# Mutations in an antibody Fv against a RidA family protein

The target is a RidA family protein: MSARNVVFPAGRQALYDRNRYSPAIRSNGFLFVSGQVGSQEDGSPKQGLQEQVRQAFDNLNAILAAAGCSFEDVVDVTVFMVDPQSRFEQIWEVVPEYWGQAPHPTLTAVGVTWLYGFDFEIKVIAKLPRAGEG

The starting Fv, with heavy chain (HC) and light chain (LC) each numbered sequentially: VH: EVQLVQSGAEVKKPGSSVKVSCKASGYTFNNHHISWVRQAPGQGLEWMGVIATTVGLTNYAQKFQGRVTITADESTSTAYMELSSLRSEDTAVYYCARGSVYRRHALEYWGQGTLVTVSS VL: NFMLTQPHSVSESPGKTVTISCTRSSGDISRNSLQWYQQRPGSAPTTVIYEASKRPSGVPDRFSGSIDSSSNSASLTISGLKTEDEADYYCQSSDREERIAVFGGGTKLTVL

Here is the predicted structure of the unmutated complex.
């Protein structure tokens, strides 16, 4: 029985073991990635709303890279925002930067009451490399 | 800041192999793919292959499949390209290049190039 | 796989505008990553356009890129030509499913 090919960003296994969830799992040619927030190495939110959003994407990239993926492999995106009425414009100045040329991933964006002290969270599904020998 | 520094020029005999190194600095090595591109004298750029440096997964151009091996060593932040069964038409400048975090084939930074000469 | 076709050479006078074309033989050029590289003699290439129309930091805004889906082609446009723009220019695109890249044959730009 495999562990579903769990993928860890470098040096982060203890964090995920402590919280009892996986950073990402490979299954059936897809990579399922846990939601990422704009946390710094000490766990605190990156200061500045757009800086927090970019930090969330940096944290996401660490997991994608650990699976041999890049943002162009992302096929589905779910975004969570606290108080999107006041924050959507600033957040959406950043988010589209990551998808570049068409075709773009599918997208759902929702407002939530609380994200552990963060304003933004992003969850994705990516397509794994065809030569996924790892 | 970002630098890709390649190993020096080499002269090789037909039938032998060459291994070119590409040492990366100024960024987090594991966050980016590395491509290898060659250019024969007076000719255009030719893509050879790419490596996802963290996991060692590779894709090669069909022309080089079976002769090229691209590897990476995370501990030294170094990528390698080995081309076997060398022929005179393999005489070229060989470049490594780093892909962007967004698009693995959007080559943002290039090494200085390594001339490999294959002659009897 | 696919090919990218570029004119072998183009020339234009300083201060004028030149456009270099890049036509993809199969697969939708607008649905795959597309870059333009500049290479001066004896030097490594440098990126002047990525993702069809974006400029890296430090590239002057007189360099621009565009896609024409109807002809399955891309264009690099250089306005206000300077003698320093004399170089070889390569387009490059990818096959997203095969995870491979292909370069065009290159275009020599001469600034008269």
């Amino acid at each position: 029985m495999s562990a579903r090919n769990v993928v860890f960003p470098a040096g982060r296994q203890a964090l995920y073991d402590r919280n009892r969830y996986s950073p990402a799992i490979r299954s059936n040619g897809f990579l399922f990635v846990s939601g990422q927030v704009g946390s710094q190495e000490d766990g605190s939110p990156k200061q500045g709303l757009q800086e927090q959003v970019r930090q969330a994407f940096d944290n996401l990239n660490a997991i994608l890279a650990a699976a041999g993926c890049s943002f162009e492999d992302v096929v589905d995106v779910t975004v969570f925002m606290v108080d999107p009425q006041s924050r959507f414009e600033q957040i959406w100045e950043v988010v589209p930067e990551y998808w570049g040329q068409a075709p773009h991933p599918t997208l759902t964006a929702v407002g939530v009451t609380w994200l552990y002290g963060f304003d933004f969270e992003i969850k994705v599904i990516a397509k794994l490399p065809r030569a996924g020998e790892g | 800041e970002v630098q890709l520094v390649q190993s020096g020029a080499e002269v090789k005999k037909p039938g032998s192999s060459v291994k070119v190194s590409c040492k990366a600095s100024g960024y987090t090595f594991n966050n980016h793919h590395i491509s290898w591109v060659r250019q024969a004298p007076g000719q255009g750029l030719e893509w050879m292959g790419v490596i996802a440096t963290t996991v060692g997964l590779t894709n090669y151009a069909q022309k080089f499949q079976g002769r090229v091996t691209i590897t990476a060593d995370e501990s030294t932040s170094t990528a390698y390209m080995e081309l076997s069964s060398l022929r005179s038409e393999d005489t070229a400048v060989y470049y490594c290049a780093r892909g962007s975090v967004y698009r693995r084939h959007a080559l943002e930074y290039w090494g200085q190039g390594t001339l490999v000469t294959v002659s009897s | 796989n696919f090919m990218l076709t570029q004119p072998h050479s183009v020339s234009e006078s300083p201060g004028k505008t030149v456009t270099i074309s890049c036509t993809r033989s199969s697969g939708d050029i607008s649905r795959n990553s597309l870059q333009w590289y500049q290479q001066r003699p004896g030097s490594a290439p440098t990126t002047v356009i990525y993702e069809a129309s974006k400029r890296p930091s430090g590239v002057p805004d007189r360099f621009s890129g565009s896609i024409d889906s109807s002809s399955n082609s891309a264009s690099l446009t250089i306005s206000g030509l300077k003698t320093e723009d004399e170089a070889d220019y390569y387009c490059q695109s990818s096959d997203r499913e095969e995870r491979i890249a292909v370069f065009g044959g290159g275009t020599k730009l001469t600034v008269l």

All structures and outcomes here are computational predictions, not laboratory measurements.

## Round 1: HC Y102I

Introducing HC Y102I is predicted to raise binding greatly. In CDR-H3, the tyrosine rests against target F71 and Y98 and shares a main-chain hydrogen bond with target E72. Isoleucine keeps that bond and the Y98 contact, while LC E51 newly engages target G100 and Q101. A compact hydrophobic side chain may let the neighbouring loops settle closer. This variant becomes the parent sequence.

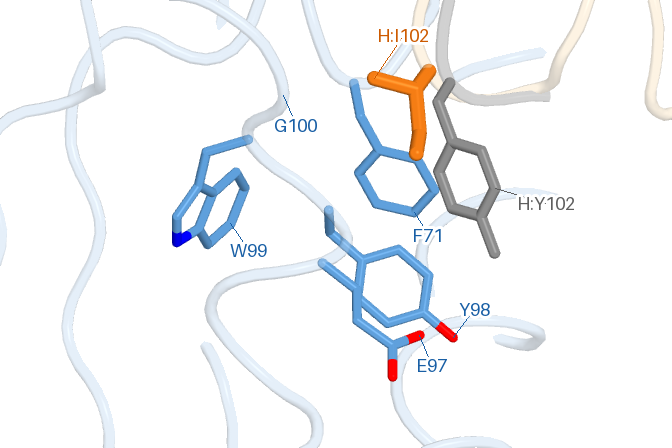
HC Y102I, with the old side chain gray, the new one orange, and target F71, E97, Y98, W99 and G100 blue. These views use one predicted model apiece and draw its polar contacts as dashes; some don't hold up in repeat predictions, and the text doesn't count them.

## Round 2: LC R31Y

After LC R31Y, modelled affinity is about level with that of the parent sequence. The CDR-L1 arginine lies against target P103, and tyrosine covers both P103 and A102. Either an aliphatic stem or an aromatic ring seems adequate for this small nonpolar patch. The mutation is not kept.

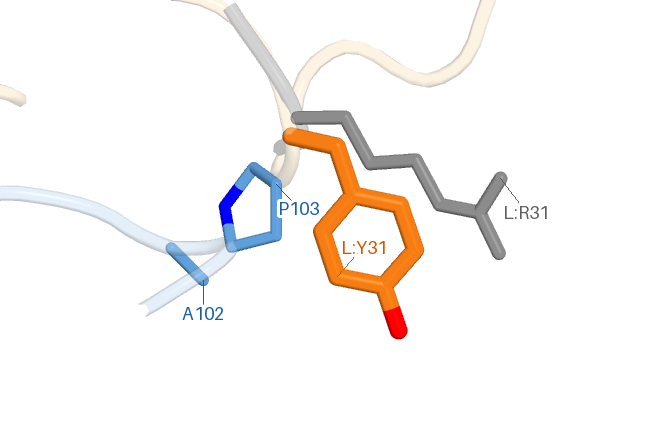
LC R31Y beside target A102 and P103.

## Round 3: HC R104P

With HC R104P, the Fv is expected to bind far less tightly. This CDR-H3 arginine forms salt bridges with target E72 and D73, and its backbone hydrogen-bonds to E72. Proline touches target S70 and E72 but, having neither a charge nor an amide hydrogen, loses those polar interactions. A new bond from the LC A52 backbone to target Q101 evidently cannot compensate, and arginine stays.

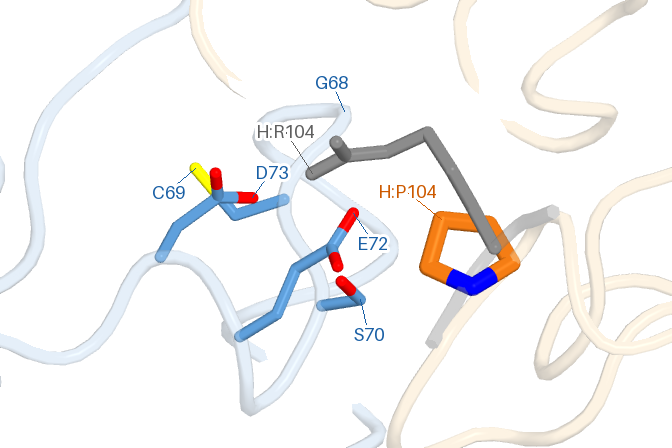
HC R104P with target S70, E72 and D73.

## Round 4: LC S30K

For LC S30K, the prediction is essentially unchanged binding. Serine and lysine alike only graze target Q101 and A102 from CDR-L1, so the added charge finds no partner. LC E51 loses its contact with target G100 at no apparent cost. The parent sequence stands.

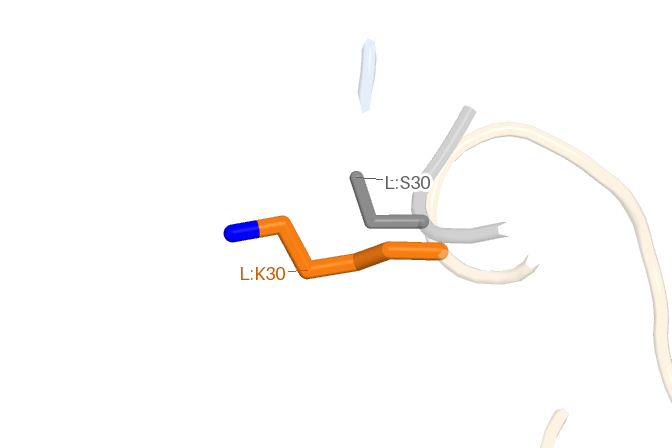
LC S30K, with no target residue near enough to draw.

## Round 5: LC S33R

Introducing LC S33R is predicted to lower binding sharply. The CDR-L1 serine makes only glancing contact with target Q101. Arginine may be too large for the space, but the variant cannot be placed reliably on the target, so this explanation is tentative. Serine is retained.

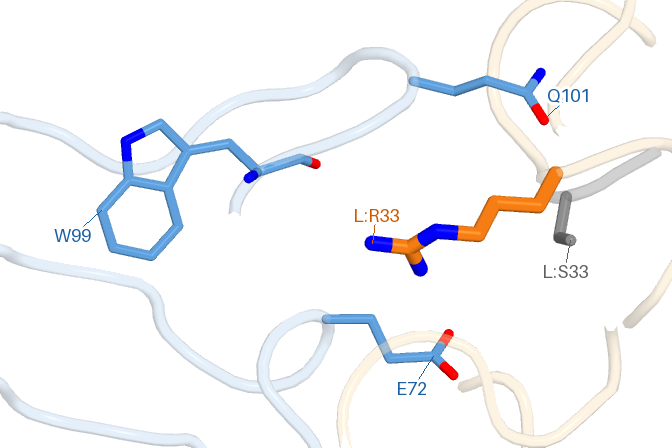
LC S33R laid onto the earlier design's pose, with target E72, W99 and Q101.

## Round 6: HC R104Q

After HC R104Q, the Fv shows a large loss in computed affinity. Glutamine preserves the backbone hydrogen bond from CDR-H3 to target E72, but gives up the packing against E72 and the salt bridges to E72 and D73. Since proline and glutamine both fare badly, the likeliest common cause is the missing positive charge beside this acidic pair. Arginine again stays.

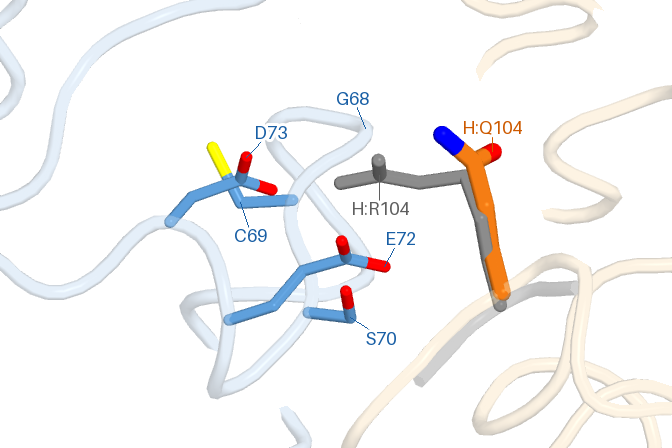
HC R104Q with target S70, E72 and D73.

## Round 7: LC A52N

With LC A52N, binding is expected to be weaker. This CDR-L2 position skims target Q101 with either side chain, while neighbouring LC E51 loses contact with target G100. The same loss is harmless in round 4, so the contacts do not explain the decline. Alanine is kept.

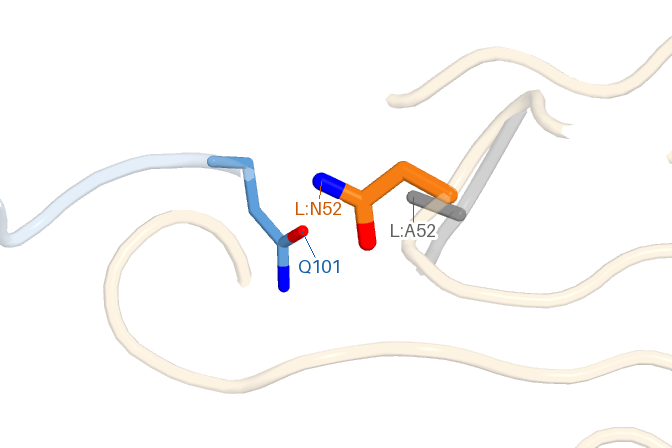
LC A52N near target Q101.

## Round 8: LC R31P

The prediction for LC R31P is reduced binding. Proline gives up the contact with target P103 and only brushes Q101. Hydrogen bonds from LC N32 and HC R103 to target Q101 disappear, as does one from HC N31 to target N61, although LC N32, HC T54 and HC L57 gain packing. Given that tyrosine is tolerated, proline may be too short to cover P103, or may distort CDR-L1. It is not adopted.

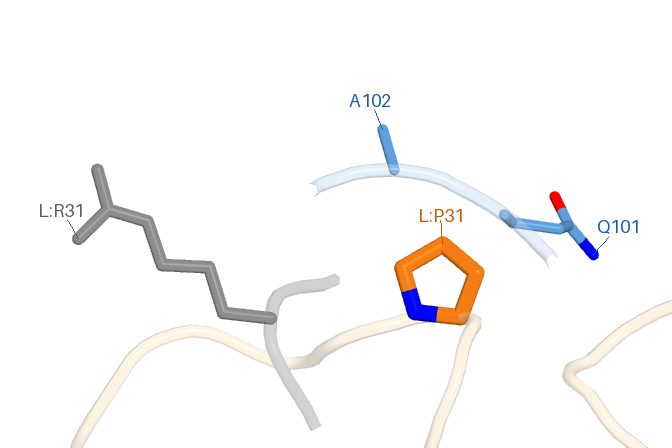
LC R31P with target Q101 and A102, the old binder laid onto the new pose.

## Round 9: HC V101Y

Introducing HC V101Y is predicted to leave binding about the same. The CDR-H3 valine sits against target N61 and F71 and shares a main-chain hydrogen bond with F71. Tyrosine loses that bond but keeps the packing, reaches target Y98 and hydrogen-bonds to target D58. Nearby HC contacts also rearrange, and the gains and losses appear to cancel. Valine remains.

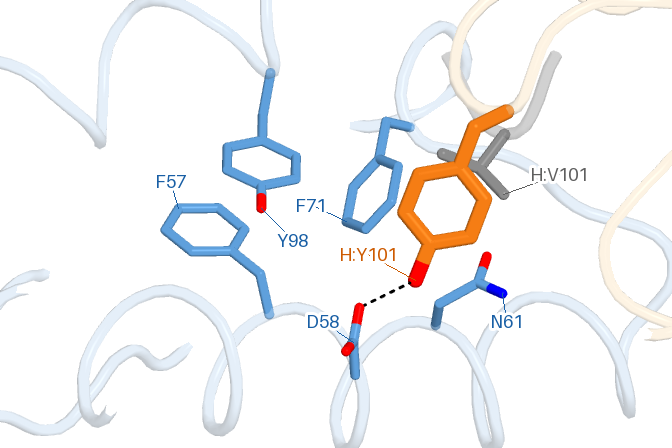
HC V101Y among target F57, D58, N61, F71 and Y98.

## Round 10: LC R96Y

After LC R96Y, computed affinity roughly matches that of the parent sequence. The CDR-L3 arginine bonds to the backbone of target E72 and leans on P103. Tyrosine instead lies along target E72 and D73, hydrogen-bonding to D73. With hydrogen bonds also made and broken elsewhere, this looks like an even exchange, and it is not carried forward.

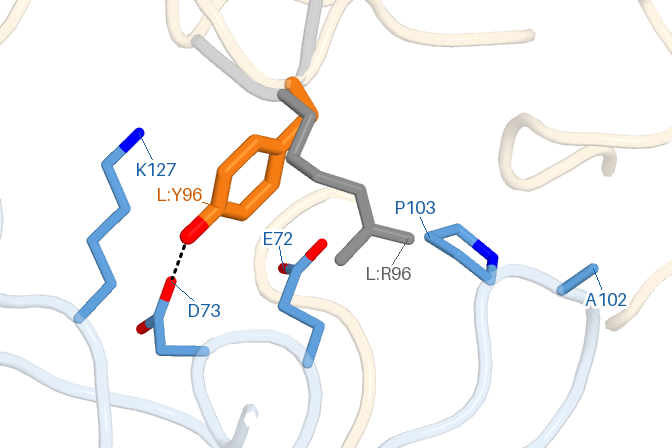
LC R96Y with target E72, D73, A102, P103 and K127.

## Round 11: HC V55W

With HC V55W, the Fv is expected to bind less tightly. The CDR-H2 valine meets A66 on a target helix, whereas tryptophan contacts R26 on a target strand. Across the interface, LC E51 loses its contact with target G100 and its bond to the Q101 backbone. The bulky indole may shift how the whole Fv sits. Valine is retained.

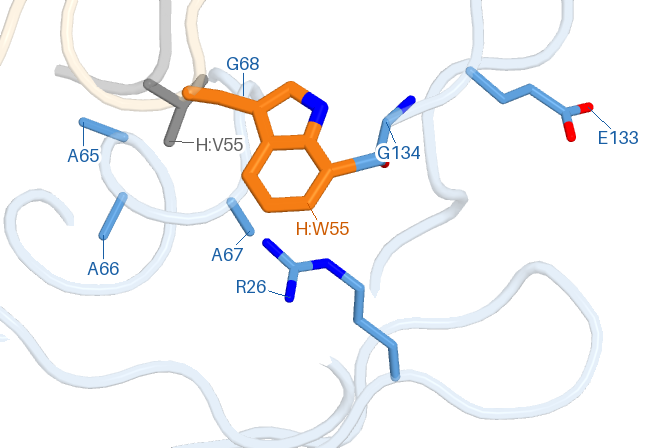
HC V55W with target R26 and the stretch from A65 to G68.

## Round 12: HC T54A

For HC T54A, the prediction is enhanced binding. The CDR-H2 threonine presses against target A66, while alanine scarcely reaches A65 and A66. No new contact accounts for the gain. Trimming the side chain may ease crowding, or avoid burying a hydroxyl against nonpolar alanines. The mutation joins HC Y102I in the parent sequence.

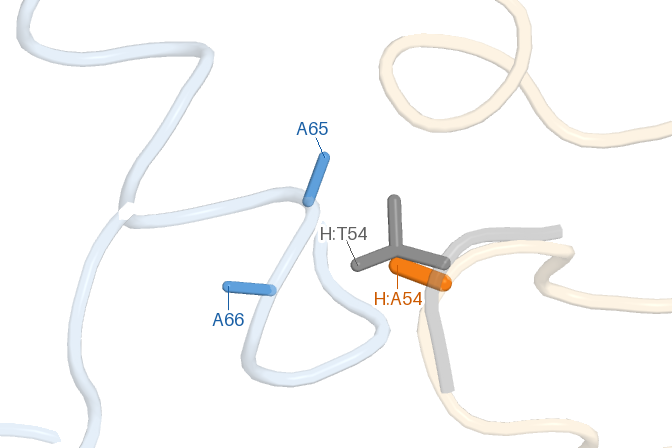
HC T54A beside target A65 and A66.

## Round 13: HC R103E

Introducing HC R103E is predicted to raise binding. The CDR-H3 arginine lies against target E72 and bonds to the backbone of target W99 and Q101. Glutamate keeps the E72 contact and a bond to the Q101 backbone. LC R96 gains bonds to the backbone of target Q101 and A102, and HC V55 reaches target G68, while LC L34 and E51 release Q101.

An acid beside target E72 would ordinarily seem unfavourable. One possible reading is that the charge reversal eases repulsion among the binder's own arginines, helping LC R96 engage the target loop. The mutation enters the parent sequence.

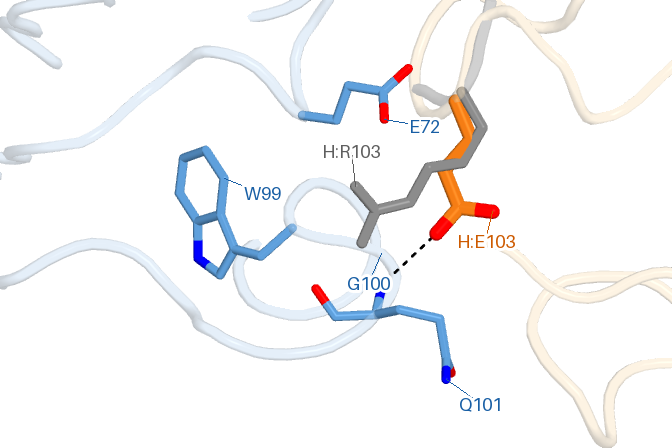
HC R103E with target E72, W99, G100 and Q101.

## Round 14: LC S30R

After LC S30R, modelled affinity is on a par with that of the parent sequence. Like serine, arginine stays at the fringe of target Q101 and A102. Together with the lysine in round 4, this suggests that a positive charge has little to engage at this CDR-L1 position. Serine stays.

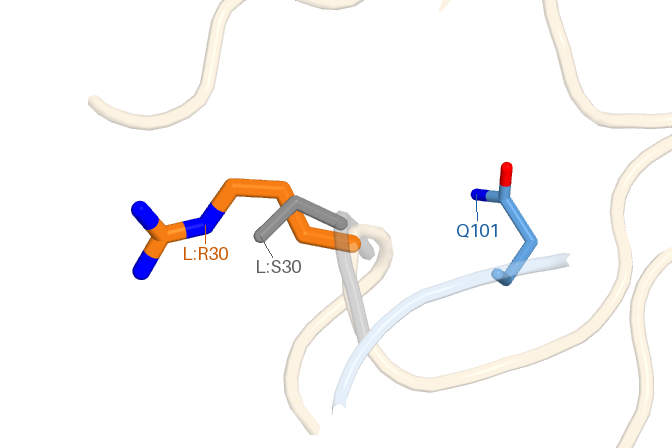
LC S30R near target Q101.

## Round 15: LC E51M

With LC E51M, the Fv is expected to bind about as tightly. Both side chains reach from CDR-L2 to rest on target G100, which suggests that this contact needs no charge. The LC S30 backbone gains a bond to target Q101, and HC V55 loses contact with target G68. The parent sequence is unchanged.

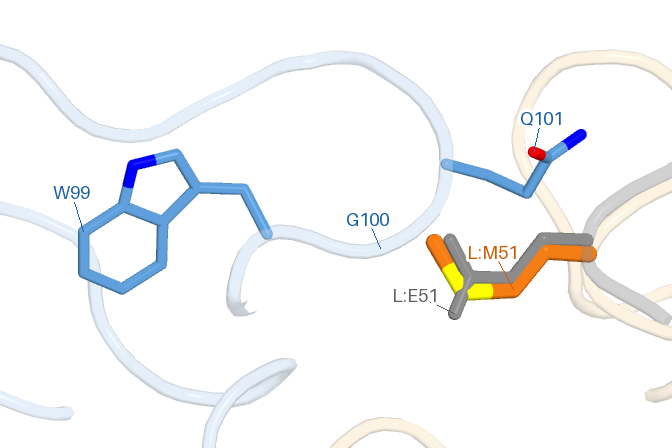
LC E51M beside target W99, G100 and Q101.

## Round 16: LC N32R

The prediction for LC N32R is no appreciable change in binding. Neither CDR-L1 side chain does more than brush target Q101 and A102. LC R96 trades its bonds to their backbone for packing against target E72, and the LC S30 backbone bonds to Q101, apparently a balanced exchange. Asparagine is kept.

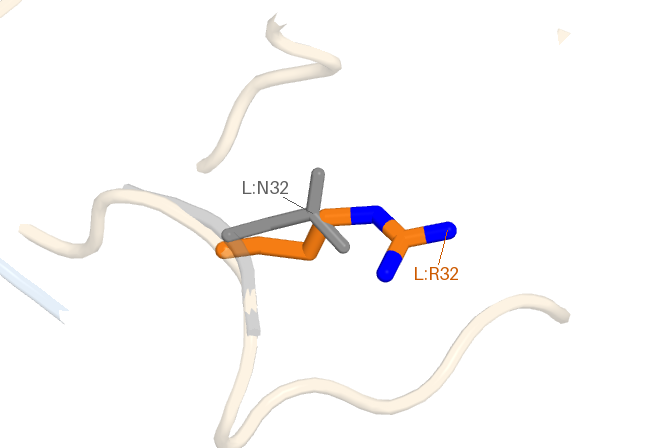
LC N32R, with no target residue close enough to show.

## The resulting design

The best design of the series carries HC T54A, Y102I and R103E. Its interface is modelled with confidence, and it is predicted to bind far better than the starting Fv.

Its sequence is: VH: EVQLVQSGAEVKKPGSSVKVSCKASGYTFNNHHISWVRQAPGQGLEWMGVIATAVGLTNYAQKFQGRVTITADESTSTAYMELSSLRSEDTAVYYCARGSVIERHALEYWGQGTLVTVSS VL: NFMLTQPHSVSESPGKTVTISCTRSSGDISRNSLQWYQQRPGSAPTTVIYEASKRPSGVPDRFSGSIDSSSNSASLTISGLKTEDEADYYCQSSDREERIAVFGGGTKLTVL

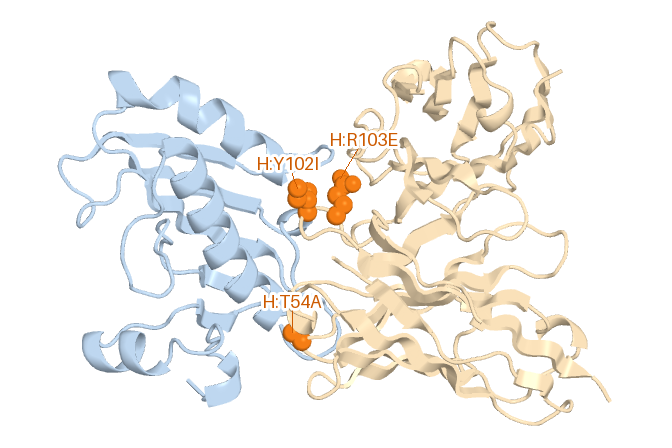
The final complex, with the target pale blue, the binder pale orange and the side chains that differ from the start as orange spheres.

## What this target wants from a binder

The predictions favour an interface centred on CDR-H3. Arginine at HC 104 pairs with target E72 and D73, and both neutral replacements tried are very costly. The surface around target F71 and Y98 suits hydrophobic residues, with valine or tyrosine at HC 101 and isoleucine much preferred to tyrosine at HC 102. At HC 103 glutamate outranks arginine, so the value of positive charge depends on its exact placement.

Around this core, the models favour modest nonpolar side chains facing target A65 to G68: alanine over threonine at HC 54, and valine over tryptophan at HC 55. Arginine or tyrosine serves at LC 31 and LC 96. LC E98 and R99 form salt bridges with target R130 and D73, respectively, and HC A52 and L57 rest on target G68 and P129, although no mutation tests these positions.

The substitutions tried at LC 30, 32 and 51 make little predicted difference. The predictions argue against proline at LC 31, asparagine at LC 52 and tryptophan at HC 55, and most strongly against placing arginine at LC 33 or removing it from HC 104.